# Mutating a minibinder against a DUF4177 protein

The target was a DUF4177 domain-containing protein from Geodermatophilaceae.

Target sequence: MPTWEYASVITANDAESQRAGVSVKLPGGQSERQQGDTSSVLNKLGSEGWELVSYHSSGSGSWGFEQFWLKRQTGA

Starting minibinder: SEEIERVFDVFFELANKVENKEFKDALNLIKDEVEELKEEGSSKEAKRMLKEGAISIFEMMKEYGAPEEVLEKLKKFIEEEL

The predicted pose of the binder on its target:
Amino acid sequence: MPTWEYASVITANDAESQRAGVSVKLPGGQSERQQGDTSSVLNKLGSEGWELVSYHSSGSGSWGFEQFWLKRQTGA
Amino acid sequence: SEEIERVFDVFFELANKVENKEFKDALNLIKDEVEELKEEGSSKEAKRMLKEGAISIFEMMKEYGAPEEVLEKLKKFIEEEL
């Protein structure tokens, strides 16, 4: 029976300065800040077998937040 | 730097009262950008980013249904300290 593991990506971006941060949380409990834009981070995860399964955005003012949930099938 | 650390201590204390781990991740992203701006010597921009990031966390907590007590404390903190 297939089992799944999950990863999440949260982004924070500021429209005024155009600065952005990306944080990736993989199985194992560690959140890690990533450099680069959101597309680059997601494409890297895709190359490692992760599939995007949900997206949400929120926030107000100059800052916006995005949350991505990804899954991949676990292997021994 | 000491003032900024006190502000984040308050934010994380309030975020811990909410059962949504994404608030802590969002706070950490803001904190990282604020600290980078301070290291670059852009203290005025760091303070602006701290305040506007805090407002965005407030709206995020409100959208996700955080307890009214937490929202009111955060709102007052933003208005009076930032």
């Amino acid at each position: 029976m297939p089992t799944w593991e999950y990863a999440s990506v949260i982004t924070a971006n500021d429209a005024e300065s155009q600065r952005a941060g990306v944080s990736v949380k993989l199985p194992g409990g560690q959140s890690e800040r990533q450099q680069g834009d959101t597309s680059s981070v997601l494409n890297k995860l895709g190359s490692e077998g992760w599939e995007l399964v949900s997206y949400h955005s929120s926030g107000s003012g100059s800052w916006g937040f995005e949350q991505f949930w990804l899954k991949r099938q676990t292997g021994a | 730097s000491e003032e900024i650390e006190r502000v984040f201590d308050v934010f994380f204390e309030l975020a811990n009262k909410v059962e949504n781990k994404e608030f802590k991740d969002a706070l950490n992203l803001i904190k990282d950008e604020v600290e980078e701006l301070k290291e670059e010597g852009s203290s005025k921009e760091a303070k602006r980013m701290l305040k506007e990031g805090a407002i965005s966390i407030f709206e995020m907590m409100k959208e996700y249904g955080a307890p009214e007590e937490v929202l009111e404390k955060l709102k007052k903190f933003i208005e009076e300290e930032l």

All structures and binding effects here were computed, and only experiments could confirm them.

## 1. E22Q, E36Y

With E22Q and E36Y in helix 2, the mutant was predicted to bind worse than the starting design, which remained the reference. Glu22 had rested against target Gln67, while Glu36 had formed salt bridges with target Arg19 and Arg33. No reliable pose emerged, but tyrosine's lack of charge may have contributed.

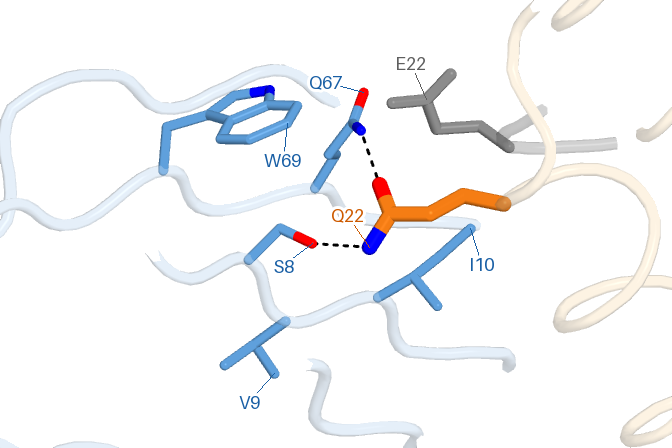
E22Q near target Ile10 and Gln67, with the old side chain gray, the new one orange and target residues blue. Dashes in these pictures mark polar contacts in a single prediction; the description keeps to bonds found in a majority of the models.

## 2. E22Y, S56L, E63H

E22Y, S56L and E63H were together predicted to destabilize the complex. In helix 3, Ser56 had hydrogen-bonded to the target's Ser60 backbone beside Trp63 and Phe65, whereas binder Glu63 had only grazed the surface. Leucine may have crowded those rings, though the mutant's placement was uncertain.

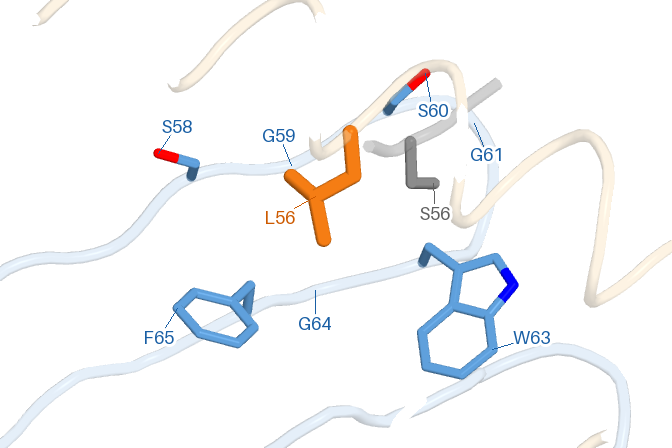
S56L beside target Ser60, Trp63 and Phe65.

## 3. E45N, R48L, E63A

The helix 3 mutant E45N, R48L, E63A was predicted to bind worse. It removed Glu45's negative charge from near target Asp14, but also Arg48's salt bridges to target Asp14 and Glu16. The lost attraction perhaps outweighed the relief; there was no dependable pose to check.

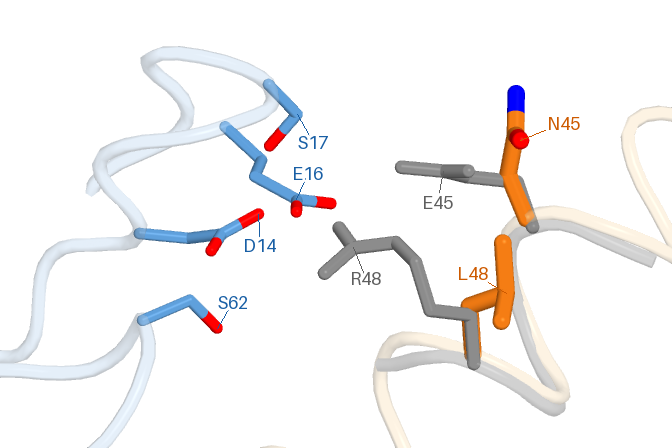
R48L and E45N laid onto the earlier pose, near target Asp14 and Glu16.

## 4. E22L, L37T

E22L and L37T were predicted to stabilize the complex greatly, and this mutant became the reference. Leu22 kept the contact with target Gln67 and added target Ile10, a natural nonpolar partner. Thr37 hydrogen-bonded to target Arg19, which leucine had merely leaned on. Elsewhere, binder Met49 gained a backbone hydrogen bond with target Trp63. Both mutations plausibly suited their neighbours, but neither was tested alone.

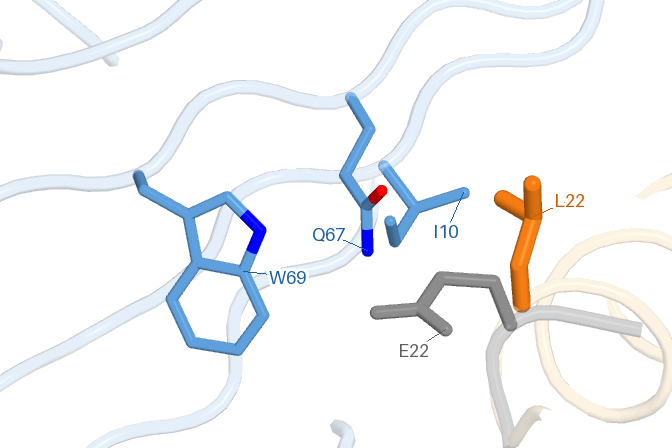
E22L beside target Ile10, Gln67 and Trp69.

## 5. E33Q, E36Q

The pair E33Q and E36Q was predicted to bind far worse than the new reference. Both glutamates had formed salt bridges with target Arg19 and Arg33. The mutant could not be placed reliably, but since glutamine has nearly the same shape, losing two charges at once was a likely cause.

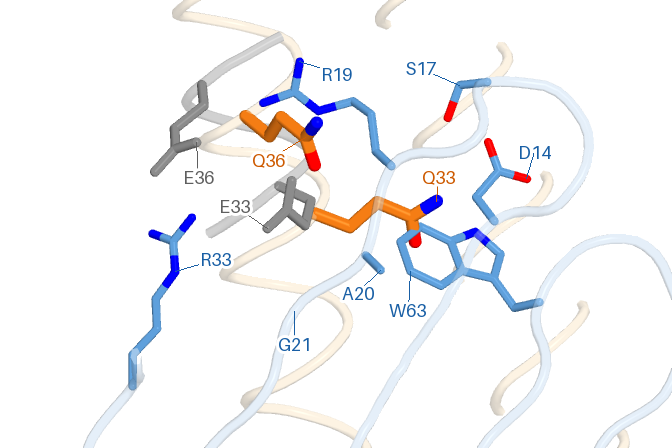
E33Q and E36Q laid onto the earlier pose, by target Arg19 and Arg33.

## 6. G53V, M60Y

Strong destabilization was predicted for G53V with M60Y. Val53 pressed against target Trp63, which glycine had scarcely reached. Met60 had lain against target Ser58 and Phe65, but tyrosine left that ring and only brushed Ser58 through Ser60. Either crowding or lost packing could have been responsible.

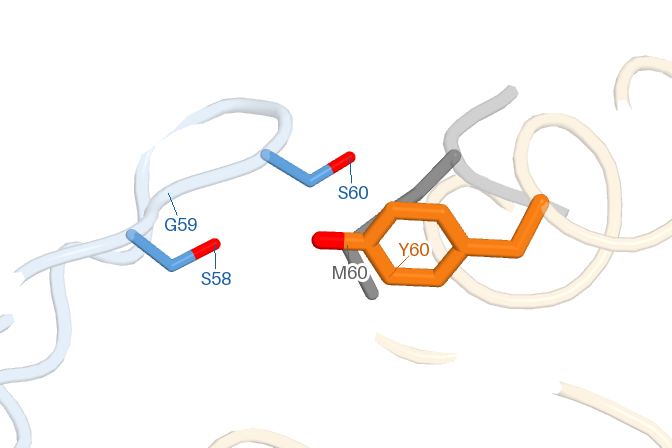
M60Y near target Ser58, Gly59 and Ser60, with the old binder laid onto the new pose.

## 7. L29A, E36R, E45K

Carrying L29A, E36R and E45K, the binder was predicted to bind much worse. Leu29 had spanned two target strands, at Ile10 to Ala12 and Gly21 to Ser23. No convincing pose resulted. Alanine probably left that patch underfilled, and Arg36 may have repelled the target's arginines.

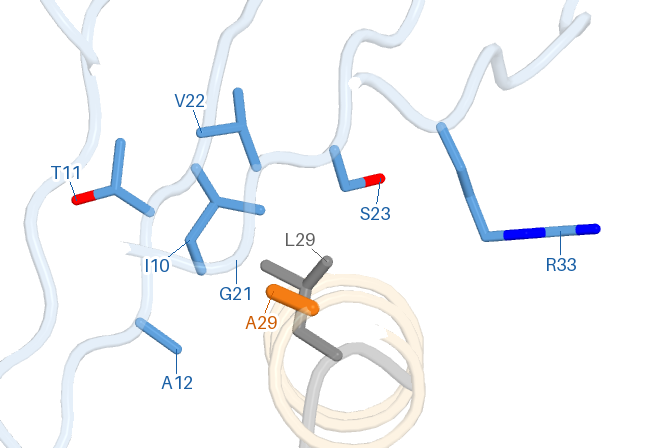
L29A over target Ile10 to Ala12 and Gly21 to Ser23.

## 8. E33P, M60A

E33P plus M60A was predicted to destabilize the complex severely. Pro33 still touched target Ala20 and Trp63 but lost both salt bridges, and Ala60 made no lasting contact. The binder shifted, taking its Leu22 off target Ile10 and Gln67. Proline may also have distorted helix 2.

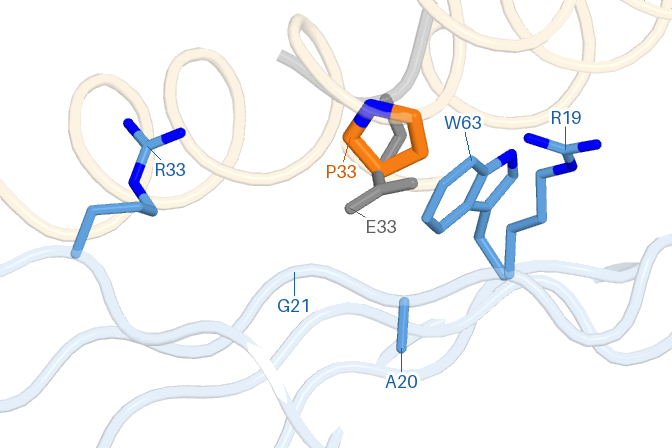
E33P among target Arg19, Ala20, Arg33 and Trp63.

## 9. L29H, E36D, M49V

Far worse binding was predicted for L29H, E36D and M49V, with no trustworthy pose. Polar histidine may have suited Leu29's patch poorly, and aspartate had less reach toward the target arginines. Valine possibly sacrificed Met49's packing against target Arg19 and Trp63.

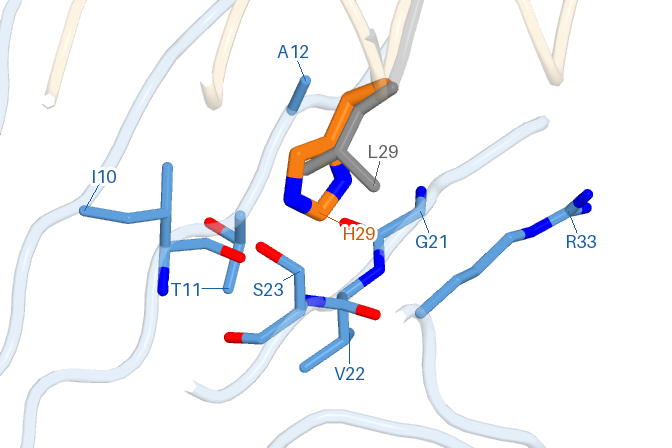
L29H laid onto the earlier pose, over target Ile10, Ala12 and Val22.

## 10. K21M, L22Y, I30V

K21M, L22Y and I30V left predicted binding essentially unchanged and were not kept. Met21 still touched target Lys25, without lysine's like charge. Tyr22 retained target Ile10 and Gln67 and added Glu66, while Val30, like isoleucine, met target Trp63 and Phe65. Preserving the main contacts may have explained the tolerance.

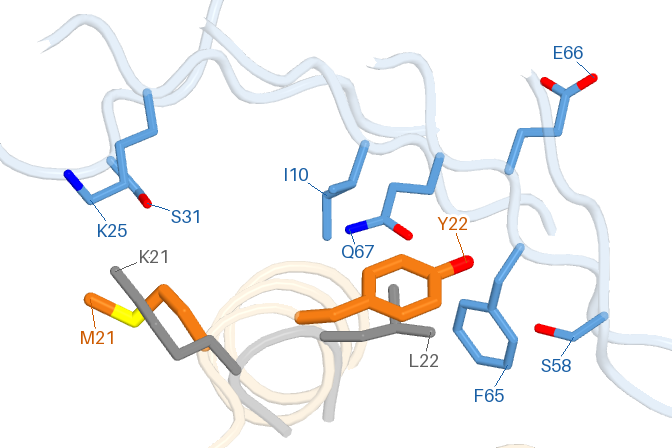
L22Y and K21M near target Ile10, Lys25, Glu66 and Gln67.

## 11. R48N, S56M

The R48N, S56M mutant was predicted to bind far worse. Asn48 offered a hydrogen bond to target Glu16 in place of arginine's salt bridges. Met56 spread over target Gly59 and Trp63 to Phe65, but binder Leu22 lost its former partners and Ile30 left target Phe65. The bulkier residue may have displaced useful packing.

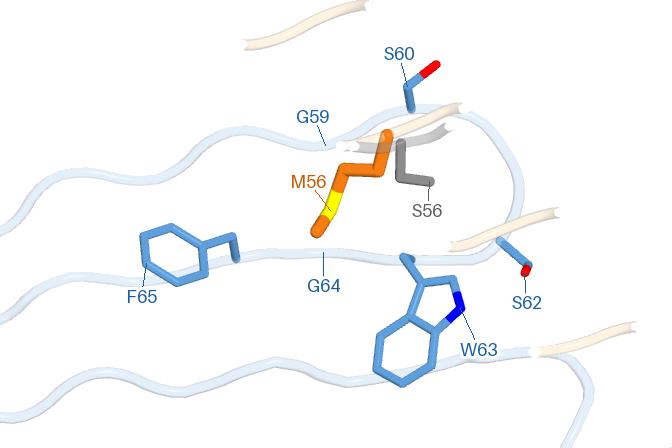
S56M against target Gly59, Trp63, Gly64 and Phe65.

## 12. L22I, I30L, I57A

Together, L22I, I30L and I57A were predicted to destabilize the complex greatly. Leu22 had covered target Ile10, and both isoleucines had touched target Phe65. With the pose unresolved, a poorer nonpolar fit around that ring was only a possible explanation.

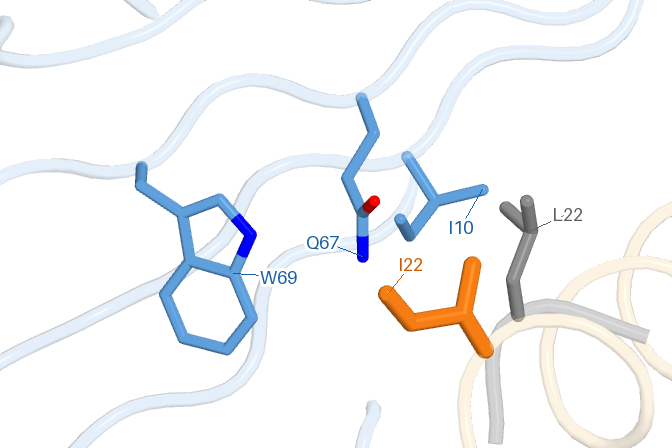
L22I laid onto the earlier pose, beside target Ile10 and Gln67.

## 13. D32E, E33I

D32E with E33I gave a mutant predicted to bind much worse. Both original residues had paired with target Arg33, and Glu33 also with target Arg19. No credible pose was found. Isoleucine, which branches close to the backbone, may have fitted this helical site badly, though D32E could have contributed.

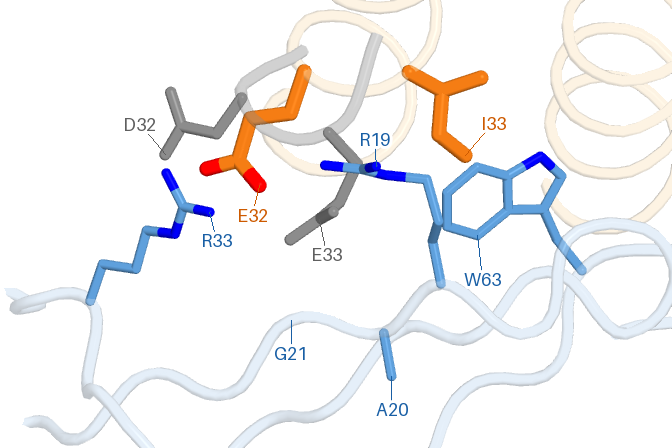
E33I and D32E laid onto the earlier pose, near target Arg19, Arg33 and Trp63.

## 14. E40S, R48Y

The complex was predicted to be strongly destabilized by E40S and R48Y. Ser40 lost the salt bridge to target Arg19. Tyr48 hydrogen-bonded to target Glu16 but could not replace arginine's charge pairing there and at Asp14. At least one of these attractions apparently mattered.

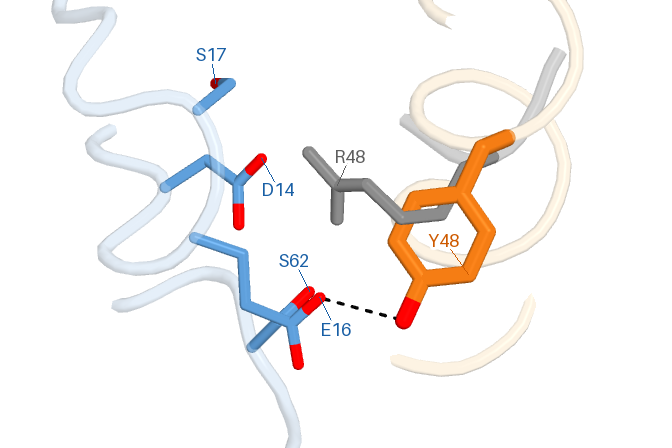
R48Y beside target Asp14, Glu16 and Ser62.

## 15. L29V, I30F, S56Y

With L29V, I30F and S56Y, predicted binding was far worse and the pose indeterminate. Valine shortened the side chain spanning the target strands, while the new rings at binder positions 30 and 56 probably lacked room beside target Trp63 and Phe65.

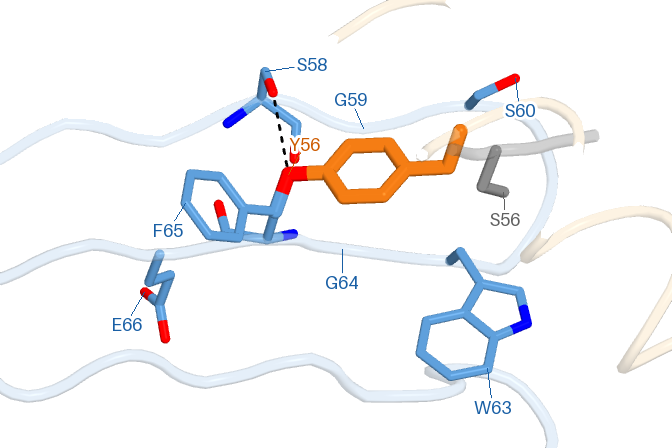
S56Y near target Ser60, Trp63 and Phe65.

## 16. S56A, M60L

The S56A, M60L mutant was predicted to bind better and became the reference. Both new side chains lay against target Phe65, although serine's hydrogen bond to target Ser60 and methionine's contact with target Ser58 disappeared. Binder Arg48 gained a hydrogen bond to target Ser62. Compact, helix-favoring nonpolar residues seemed to suit the ring, but their contributions could not be separated.

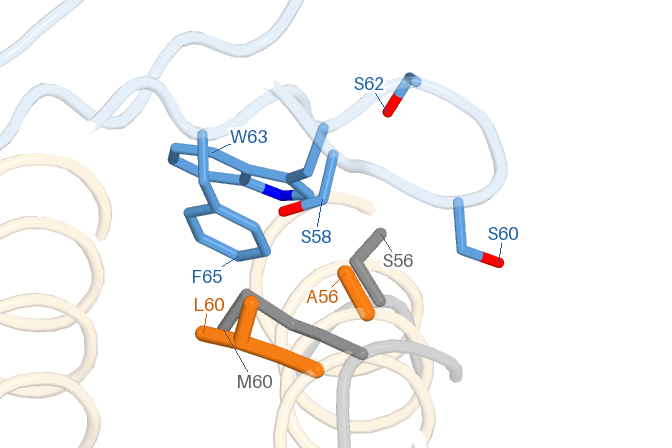
S56A and M60L around target Ser58, Ser60, Trp63 and Phe65.

## 17. K24V, E33L, K47Y

K24V, E33L and K47Y were predicted to stabilize the complex, and all were carried into the reference. Leu33 gave up glutamate's salt bridges and nestled against target Arg19, Ala20 and Trp63, suggesting that well-shaped packing could replace charge here. Binder Glu36 lost its bridge to target Arg19 but kept Arg33. Positions 24 and 47 made no persistent target contact before or after, so any effect from them was presumably indirect.

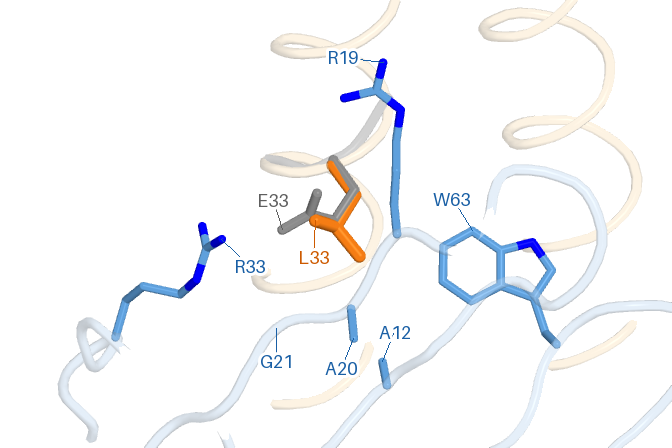
E33L among target Arg19, Ala20, Arg33 and Trp63.

## 18. D25L, I30L

Combining D25L and I30L produced a mutant predicted to bind far worse. Asp25 had touched target Ile10 and hydrogen-bonded to target Ser31, a bond leucine's side chain could not make. Leu30 may also have fitted target Trp63 and Phe65 less well than isoleucine, but no reliable pose settled the matter.

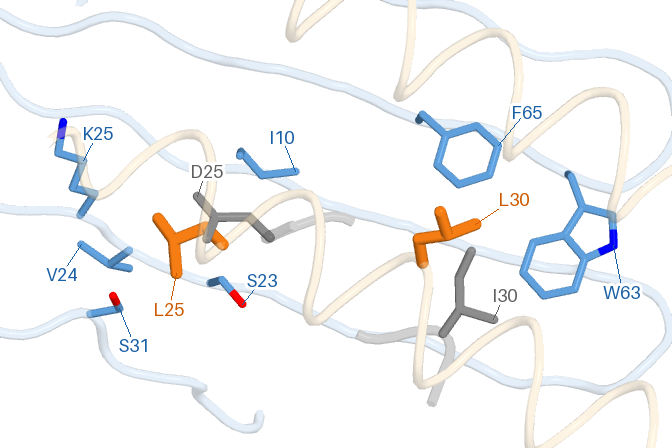
D25L and I30L near target Ile10, Ser31, Trp63 and Phe65.

## Final design and the target's preferences

Mutant 17 was the best overall, predicted to bind far better than the start. It carried E22L, K24V, E33L, L37T, K47Y, S56A and M60L.

Final sequence: SEEIERVFDVFFELANKVENKLFVDALNLIKDLVEETKEEGSSKEAYRMLKEGAIAIFELMKEYGAPEEVLEKLKKFIEEEL

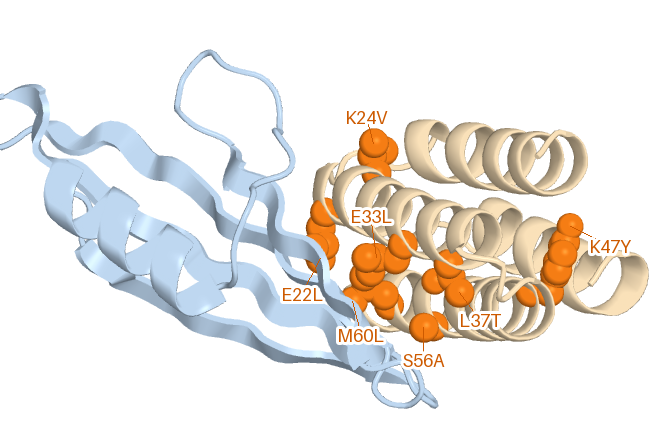
The final complex, with the target pale blue, the binder pale orange and side chains changed from the start as orange spheres.

The predictions favored a closely fitted nonpolar face on helices 2 and 3. Binder Leu22 and Leu29 covered the strands around target Ile10, while binder Ile30, Leu33, Met49, Ala56 and Leu60 surrounded target Trp63 and Phe65. At the rim, they favored complementary polar groups: acids at binder positions 32, 36 and 40, plus Thr37, for target Arg19 and Arg33, and arginine at 48 for target Asp14 and Glu16.

They disfavored mutants with bulky residues at 56, replacements of Leu29, Glu36 or Arg48, leucine or phenylalanine at 30, and proline or isoleucine at 33. Because mutations always came in groups, each positional preference remained an inference.